# Side-chain changes in a minibinder against UPF0102 protein CSB21_02265

The starting design was a 93-residue minibinder that lay with its first two helices against the bacterial UPF0102 protein CSB21_02265. All structures and binding outcomes described here are computer predictions, and none was measured.

Target sequence: MNFFNKGLKAERFASGFLKKKGYKILETNFSSKFGEIDIIAKESDILCFIEVKYRKNRDFGLPEEFVDLRKQKKIIKTALYYLFVKNQDNINIRFDIVAVEKDLKGNFKARLIRNGFEADIE

Starting binder sequence: MSRRERRQREAKGALKIIAFLIELMASSGNKAALAYRIGRELLKRILEILEEREERGLPPLSEEEEVKKAKEIALELVEELAPELKEAVEAYE

Folding the sequences together gives this model.
Amino acid sequence: MNFFNKGLKAERFASGFLKKKGYKILETNFSSKFGEIDIIAKESDILCFIEVKYRKNRDFGLPEEFVDLRKQKKIIKTALYYLFVKNQDNINIRFDIVAVEKDLKGNFKARLIRNGFEADIE
Amino acid sequence: MSRRERRQREAKGALKIIAFLIELMASSGNKAALAYRIGRELLKRILEILEEREERGLPPLSEEEEVKKAKEIALELVEELAPELKEAVEAYE
Repeated sequence: MNFFNKGLKAERFASGFLKKKGYKILETNFSSKFGEIDIIAKESDILCFIEVKYRKNRDFGLPEEFVDLRKQKKIIKTALYYLFVKNQDNINIRFDIVAVEKDLKGNFKARLIRNGFEADIE
Repeated sequence: MSRRERRQREAKGALKIIAFLIELMASSGNKAALAYRIGRELLKRILEILEEREERGLPPLSEEEEVKKAKEIALELVEELAPELKEAVEAYE
């Protein structure tokens, strides 16, 4: 069963945004029993696991780049699994966030937050 | 099919043990680095076994044989690096 929503369009926009920033997109919507990662890409020699956050309205209590601890743990487990499935070793990794919003004209805007959270993998 | 893809298919048993270790260790706070370290060494040893068998003209391990071998290796590594988890790994089925 596929669920289409505004998040899917935001992820497509985020992919294009990242390409303009020099990222090489490797994979989108990687899933495991532990969770999902929206975008996996390389920036130079860094393997980046990217969460796309779409906001229609700003949250008063949370910054737009916030990823709660429970979600962080799911992303970390999924990234670990990805590294083994792809047999990746000796590679620098990073967890990035792309915050996506629509402006008043309905156009997407994005902001990149490199190193939005860290995992103690090394 | 690349050699990397071929070896990954042959290491399906190892990946099962690794997924179990991720669940046990990465869920327990700041043990992600330890899970990664154990998983990397486990995979390395299994791939070395598979490569050696191929060089000798032996058939690859079956998935069941690979899981059994991977569990043995995991027990050795856990006993050294995370002995509190030994009982949980022993119980894996």

From the binder's first helix, Leu15 and Ile18 rested against target Phe84, Ala19 against Tyr81 and Glu23 against Phe34, while Ile22 sat among Phe34, Lys77, Leu80, Tyr81 and Phe84. From the second helix, Ala33 made a main-chain hydrogen bond with target Asp120, Tyr36 covered Leu80, Leu83, Phe84 and Ile121, and Arg40 formed a salt bridge with Asp89.

Each candidate carried one change to the binder and was compared with the parent sequence, meaning the best design up to that point.

## 1. L43T

Grafting L43T onto the parent sequence was predicted to loosen its grip on the target. Leu43, in the second helix, had only grazed target Phe84 and Asn87, and threonine kept just the faint Phe84 contact. Elsewhere, binder Ala19 lost target Tyr81 and binder Arg40 lost Phe84, although the backbone of binder Ser27 gained a hydrogen bond to Lys73. Threonine is polar and β-branched and suits helices less well than leucine, so it may have unsettled the surrounding structure.

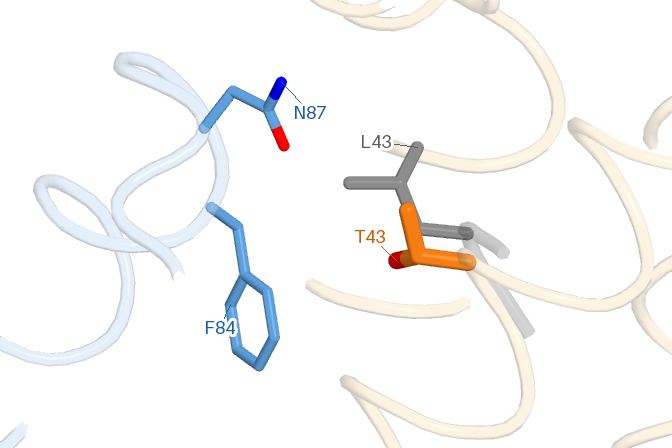
The L43T change beside target Phe84 and Asn87, with the old side chain in gray, the new one in orange and target residues in blue. Throughout, dashed lines are the polar contacts of just the one model drawn; a bond that most other predictions lack is treated as absent in the text.

## 2. Q8W

The Q8W variant was predicted to engage the target less strongly than the parent sequence did. Gln8, early in the first helix, had hydrogen-bonded to the backbone of target Val85 and leaned on Asn87. Tryptophan traded these for nonpolar contact with Phe84 and Val85, while binder Leu15 and Ala19 lost their respective contacts with Phe84 and Tyr81. The large ring apparently did not repay the lost hydrogen bond and the weaker packing further along the helix.

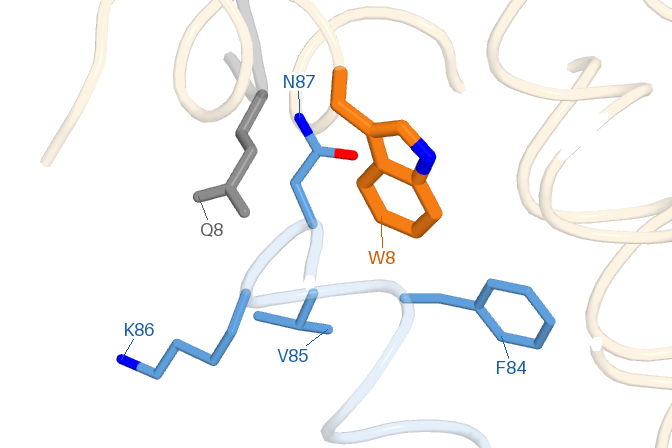
The Q8W change with target Phe84, Val85, Lys86 and Asn87.

## 3. G39K

The predicted binding verdict for G39K was a severe decline. Gly39, in the second helix, had lain just within reach of target Phe84, and with lysine there the binder could not be placed reliably on the target. No new contacts could therefore be assessed. Glycine plausibly left room for the target's aromatic ring, in a space ill suited to a long, charged side chain.

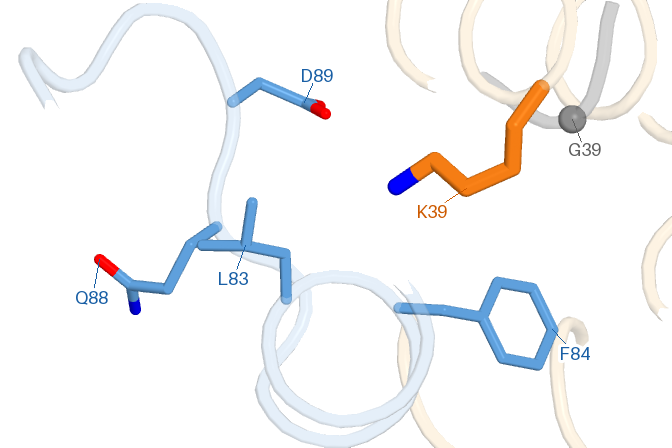
The G39K change with target Leu83, Phe84, Gln88 and Asp89.

## 4. I22L

In the I22L variant, predicted recognition of the target was poorer than in the parent sequence. Leucine at this first-helix position retained target Phe34, Leu80 and Tyr81 but no longer reached Lys77 or Phe84. The main-chain hydrogen bond between binder Ala33 and target Asp120 also disappeared. Because leucine and isoleucine are isomers, the result suggested that this site was sensitive to where the side chain branched.

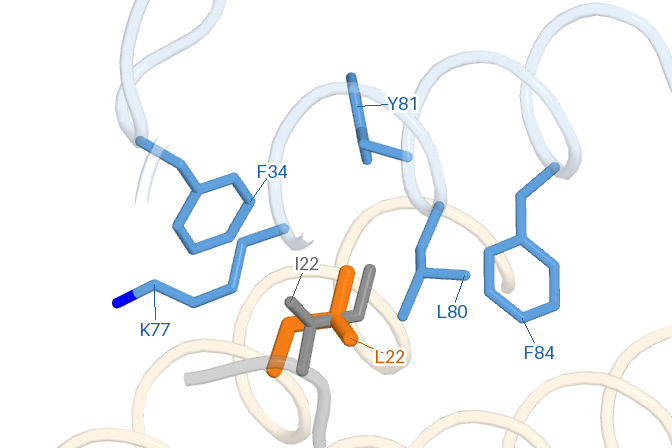
The I22L change among target Phe34, Lys77, Leu80, Tyr81 and Phe84.

## 5. A19R

Introducing A19R into the parent sequence greatly loosened its predicted grip. Ala19 had held its methyl group, on the first helix, against target Tyr81, whereas the arginine variant gave no dependable model of the complex. A spot that alanine could reach across was probably too confined for arginine, although its charge may also have been unwelcome.

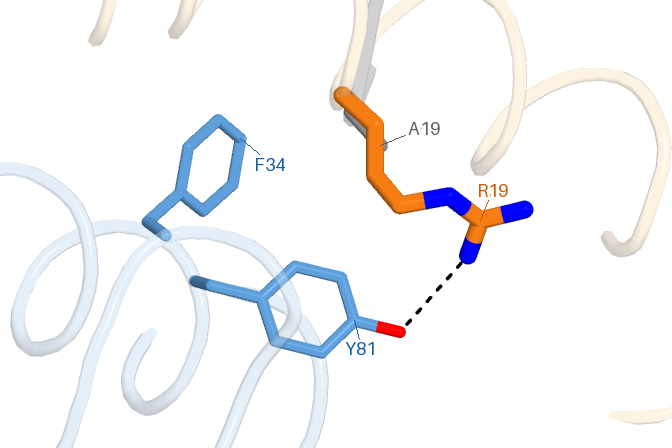
The A19R change near target Phe34 and Tyr81.

## 6. Y36R

The Y36R variant was predicted to engage the target more strongly than the parent sequence did. Tyr36 had spread from the second helix over target Leu80, Leu83, Phe84 and Ile121 and hydrogen-bonded to the backbone of Gln88. Arginine stayed against Leu80 and instead formed hydrogen bonds to the backbones of Asp89, Ile91 and Ile121. Binder Arg40 lost its contact with Phe84.

A guanidinium group can donate hydrogen bonds in several directions, which suits the exposed carbonyl oxygens of loops. These bonds evidently outweighed the lost aromatic packing, and Y36R was carried forward.

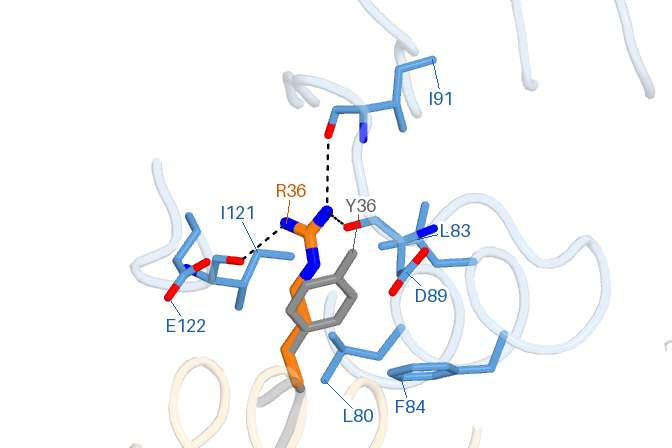
The Y36R change with target Leu80, Leu83, Phe84, Asp89, Ile91, Ile121 and Glu122.

## 7. A19D

For A19D, the computed verdict was much worse binding. In the new parent sequence, Ala19 lay against target Phe34 as well as Tyr81. Aspartate kept Tyr81 but met Lys33 in place of Phe34, without forming a salt bridge, and binder Leu15 lost contact with Phe84. A carboxylate is costly to shield from water beside aromatic rings. With charges of both signs faring badly, the position appeared to favor a small, nonpolar residue, though size and charge were not tested separately.

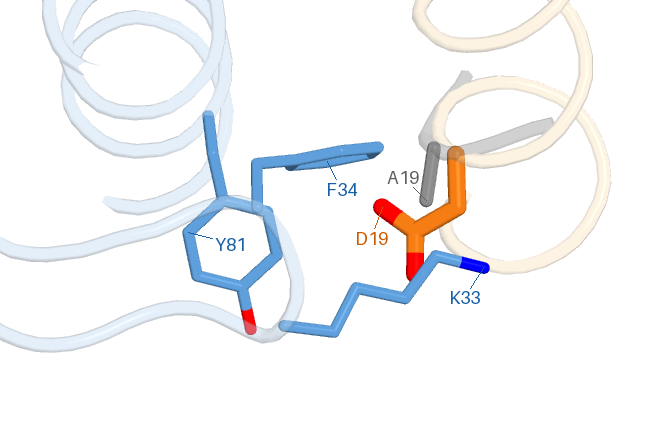
The A19D change with target Lys33, Phe34 and Tyr81.

## 8. L15H

In the L15H variant, modelled recognition of the target was far poorer than in the parent sequence. Leu15, in the first helix, had nestled against target Phe84 and Val85, whereas histidine only skimmed Tyr81 and Val85. Binder Ala19 also lost Tyr81, while Arg36 gained a hydrogen bond to the backbone of target Gln88. The polar imidazole ring was probably a poor match for this hydrophobic surface.

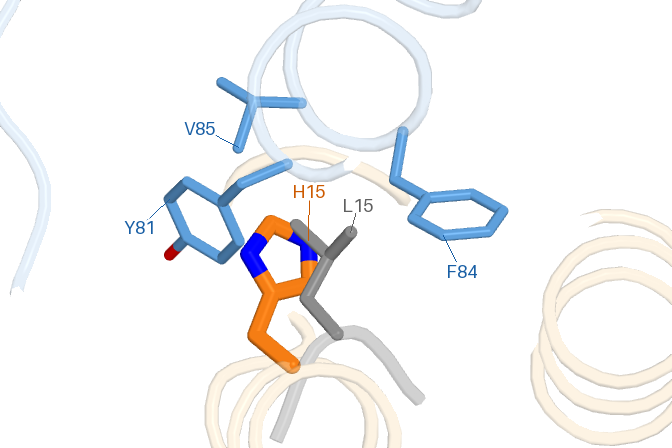
The L15H change with target Tyr81, Phe84 and Val85.

## 9. L43M

Grafting L43M onto the parent sequence left its predicted grip essentially unchanged, and the change was not kept. Leu43 by now lay against target Phe84, while methionine made no persistent contact with the target. That contact therefore seemed dispensable. The earlier penalty for threonine may have reflected its polarity or poor helix-forming tendency, neither of which methionine shares.

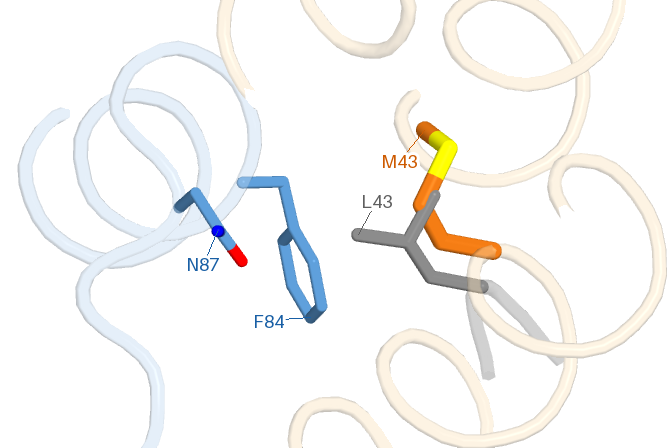
The L43M change near target Phe84 and Asn87.

## 10. L15V

The L15V variant was expected to engage the target less strongly than the parent sequence did. Valine gave up leucine's contacts with target Phe84 and Val85 and settled against Tyr81 instead. It preserved the nonpolar character of the position and cost less than histidine had, but it was probably too short to span the same surface.

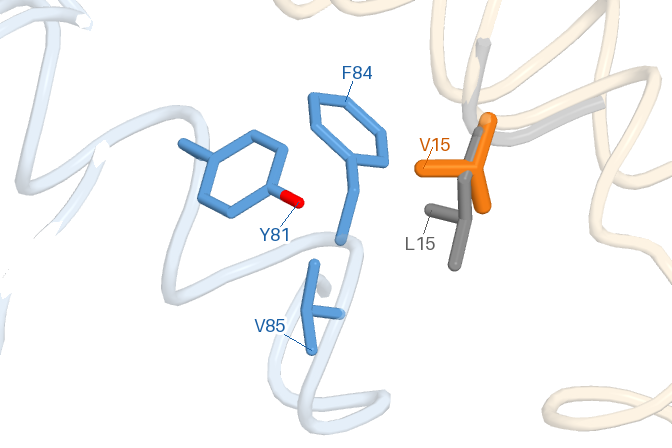
The L15V change with target Tyr81, Phe84 and Val85.

## 11. I18L

The predicted verdict for I18L was improved binding. Both isoleucine and leucine at this first-helix position rested against target Phe84, and the only contact gained was elsewhere, between binder Leu43 and target Asn87. The contacts did not clearly explain the gain. Leucine may have fitted the ring more closely or stabilized the helix. I18L joined Y36R in the parent sequence.

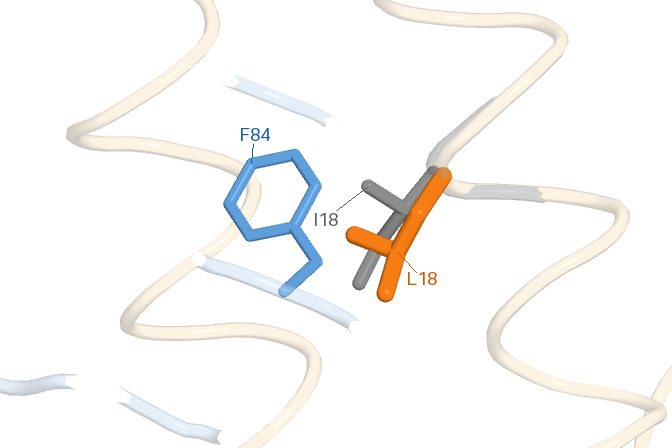
The I18L change beside target Phe84.

## 12. I22T

In the I22T variant, computed recognition of the target fell far below that of the parent sequence. Ile22 had been enclosed by target Phe34, Lys77, Leu80, Tyr81 and Phe84, and with threonine no trustworthy binding arrangement emerged. Threonine keeps the β-branch but is shorter and carries a hydroxyl group. Taken with the leucine result, this suggested that the site needed isoleucine's nonpolar bulk as well as its shape.

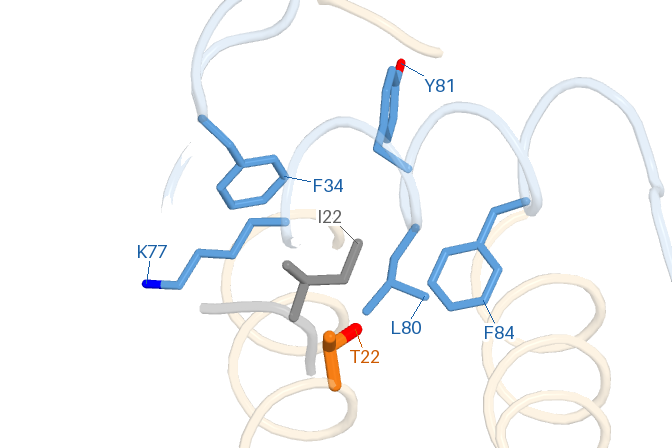
The I22T change among target Phe34, Lys77, Leu80, Tyr81 and Phe84.

## 13. L15F

Placing L15F in the parent sequence left the modelled grip about the same, so leucine was retained. Phenylalanine preserved the contacts with target Phe84 and Val85 and added Tyr81. Elsewhere, binder Ala32 gained contact with target Ile121 and binder Leu43 lost Asn87. Alongside histidine and valine, this implied that the position needed a nonpolar side chain long enough to reach Phe84, with no clear reward for further bulk.

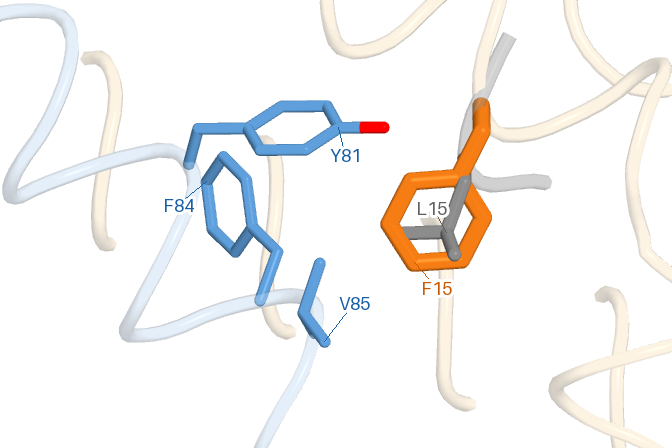
The L15F change with target Tyr81, Phe84 and Val85.

## 14. A35F

The A35F variant was predicted to engage the target far less strongly than the parent sequence did. Ala35, in the second helix, had lightly brushed target Leu80 and Phe84, and the much larger phenylalanine managed only a faint contact with Phe84.

The surrounding interface rearranged. Binder Leu15 lost target Val85, and binder Ser27 lost the hydrogen bonds it made in the parent sequence to Lys73 and Lys77. New contacts from binder Met25 to Leu80, Ala32 to Ile121 and Arg36 to the Gln88 backbone did not compensate. The ring probably lacked room and displaced its neighbors.

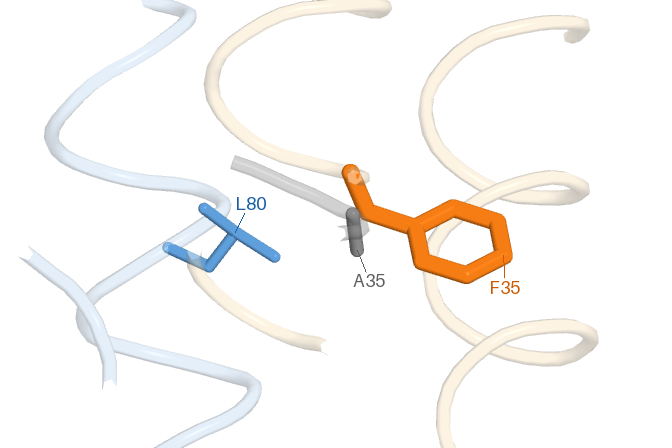
The A35F change near target Leu80.

## 15. A32Y

For A32Y, the modelled verdict was better binding. Ala32, near the start of the second helix, had scarcely reached target Ile76, Leu80, Asp120 and Ile121. Tyrosine made full contact with Ile76, Leu80 and Ile121, apparently covering a hydrophobic patch that alanine had left open. Binder Ser27 again lost its hydrogen bonds to Lys73 and Lys77, so those bonds were evidently not essential. A32Y was carried forward with I18L and Y36R.

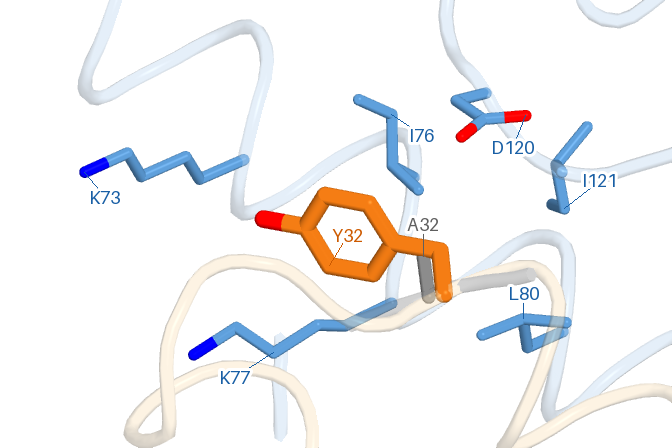
The A32Y change with target Lys73, Ile76, Lys77, Leu80, Asp120 and Ile121.

## 16. L47M

In the L47M variant, predicted recognition of the target was about equal to that of the parent sequence, and the change was not adopted. Leucine and methionine, well along the second helix, both only grazed target Asn87. Binder Leu43 lost its own contact with Asn87 at no evident cost, suggesting that this edge of the interface contributed little.

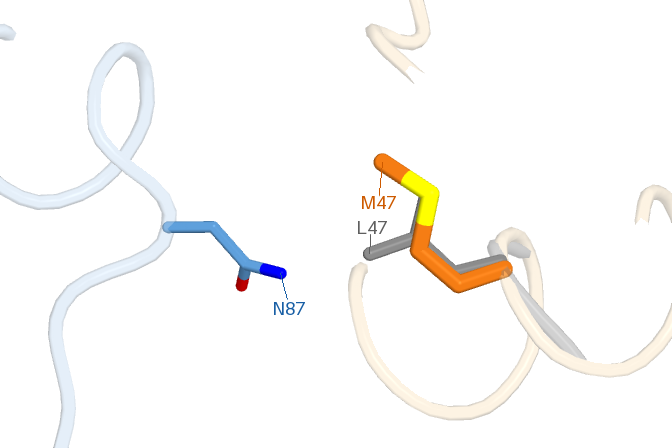
The L47M change beside target Asn87.

## 17. R36M

Grafting R36M onto the parent sequence was predicted to loosen its grip drastically. In this parent, Arg36 lay along target Leu80, Leu83 and Ile121, hydrogen-bonded to the backbones of Ile91 and Ile121, and formed a salt bridge with Glu122. With methionine, the position of the binder on the target became uncertain. Methionine resembles arginine's flexible stem but cannot donate side-chain hydrogen bonds. Since tyrosine had also bonded to the target backbone, a donor at the tip of this residue appeared important.

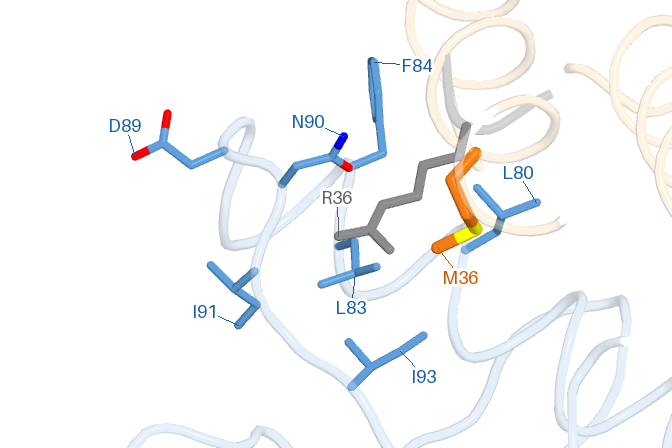
The R36M change with target Leu80, Leu83, Phe84, Asp89, Asn90, Ile91 and Ile93.

## 18. L47V

The L47V variant was computed to engage the target about as strongly as the parent sequence did, and it was not kept. Valine, like leucine, made only glancing contact with target Asn87. Binder Ala33 lost its packing against target Asp120, and binder Arg36 lost its salt bridge with Glu122. The unchanged outcome hinted that arginine's value lay more in its hydrogen bonds to the backbone than in that charge pair.

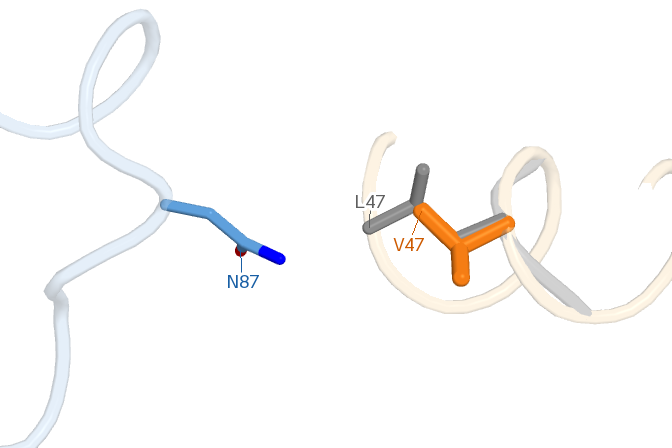
The L47V change beside target Asn87.

## The resulting design and the target's preferences

The best design overall was candidate 15, which combined I18L, A32Y and Y36R. Its predicted binding was far better than that of the starting design, and its interface was modelled with confidence.

Final binder sequence: MSRRERRQREAKGALKILAFLIELMASSGNKYALARRIGRELLKRILEILEEREERGLPPLSEEEEVKKAKEIALELVEELAPELKEAVEAYE

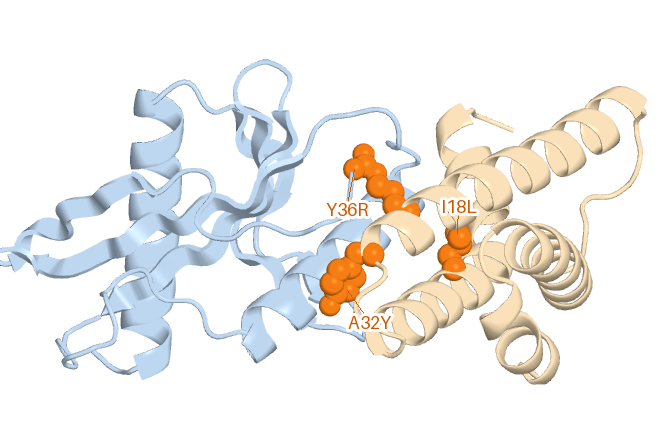
The whole final complex, with the target in pale blue, the binder in pale orange and the side chains that differ from the start as orange spheres.

The predictions favored close nonpolar coverage of the target helix bearing Leu80, Tyr81 and Phe84, together with the adjacent Phe34. On the binder's first helix, this meant isoleucine at position 22, leucine at 18, leucine or phenylalanine at 15 and a small alanine at 19. On the second helix, they favored tyrosine at 32, over target Ile76, Leu80 and Ile121, and arginine at 36, donating hydrogen bonds to the target's loop backbone. The main-chain bond from binder Ala33 to Asp120 and the salt bridge from binder Arg40 to Asp89 were present in both the starting and final designs, but neither residue was varied.

The predictions disfavored polar or charged replacements at binder positions 15, 19 and 22, a shorter side chain at 15, and the loss of a hydrogen-bond donor at 36. They also argued against tryptophan in place of Gln8 and against large residues in place of Ala35 or Gly39. At the rim, position 43 accepted methionine but not threonine, and position 47 was indifferent to the nonpolar residues tried.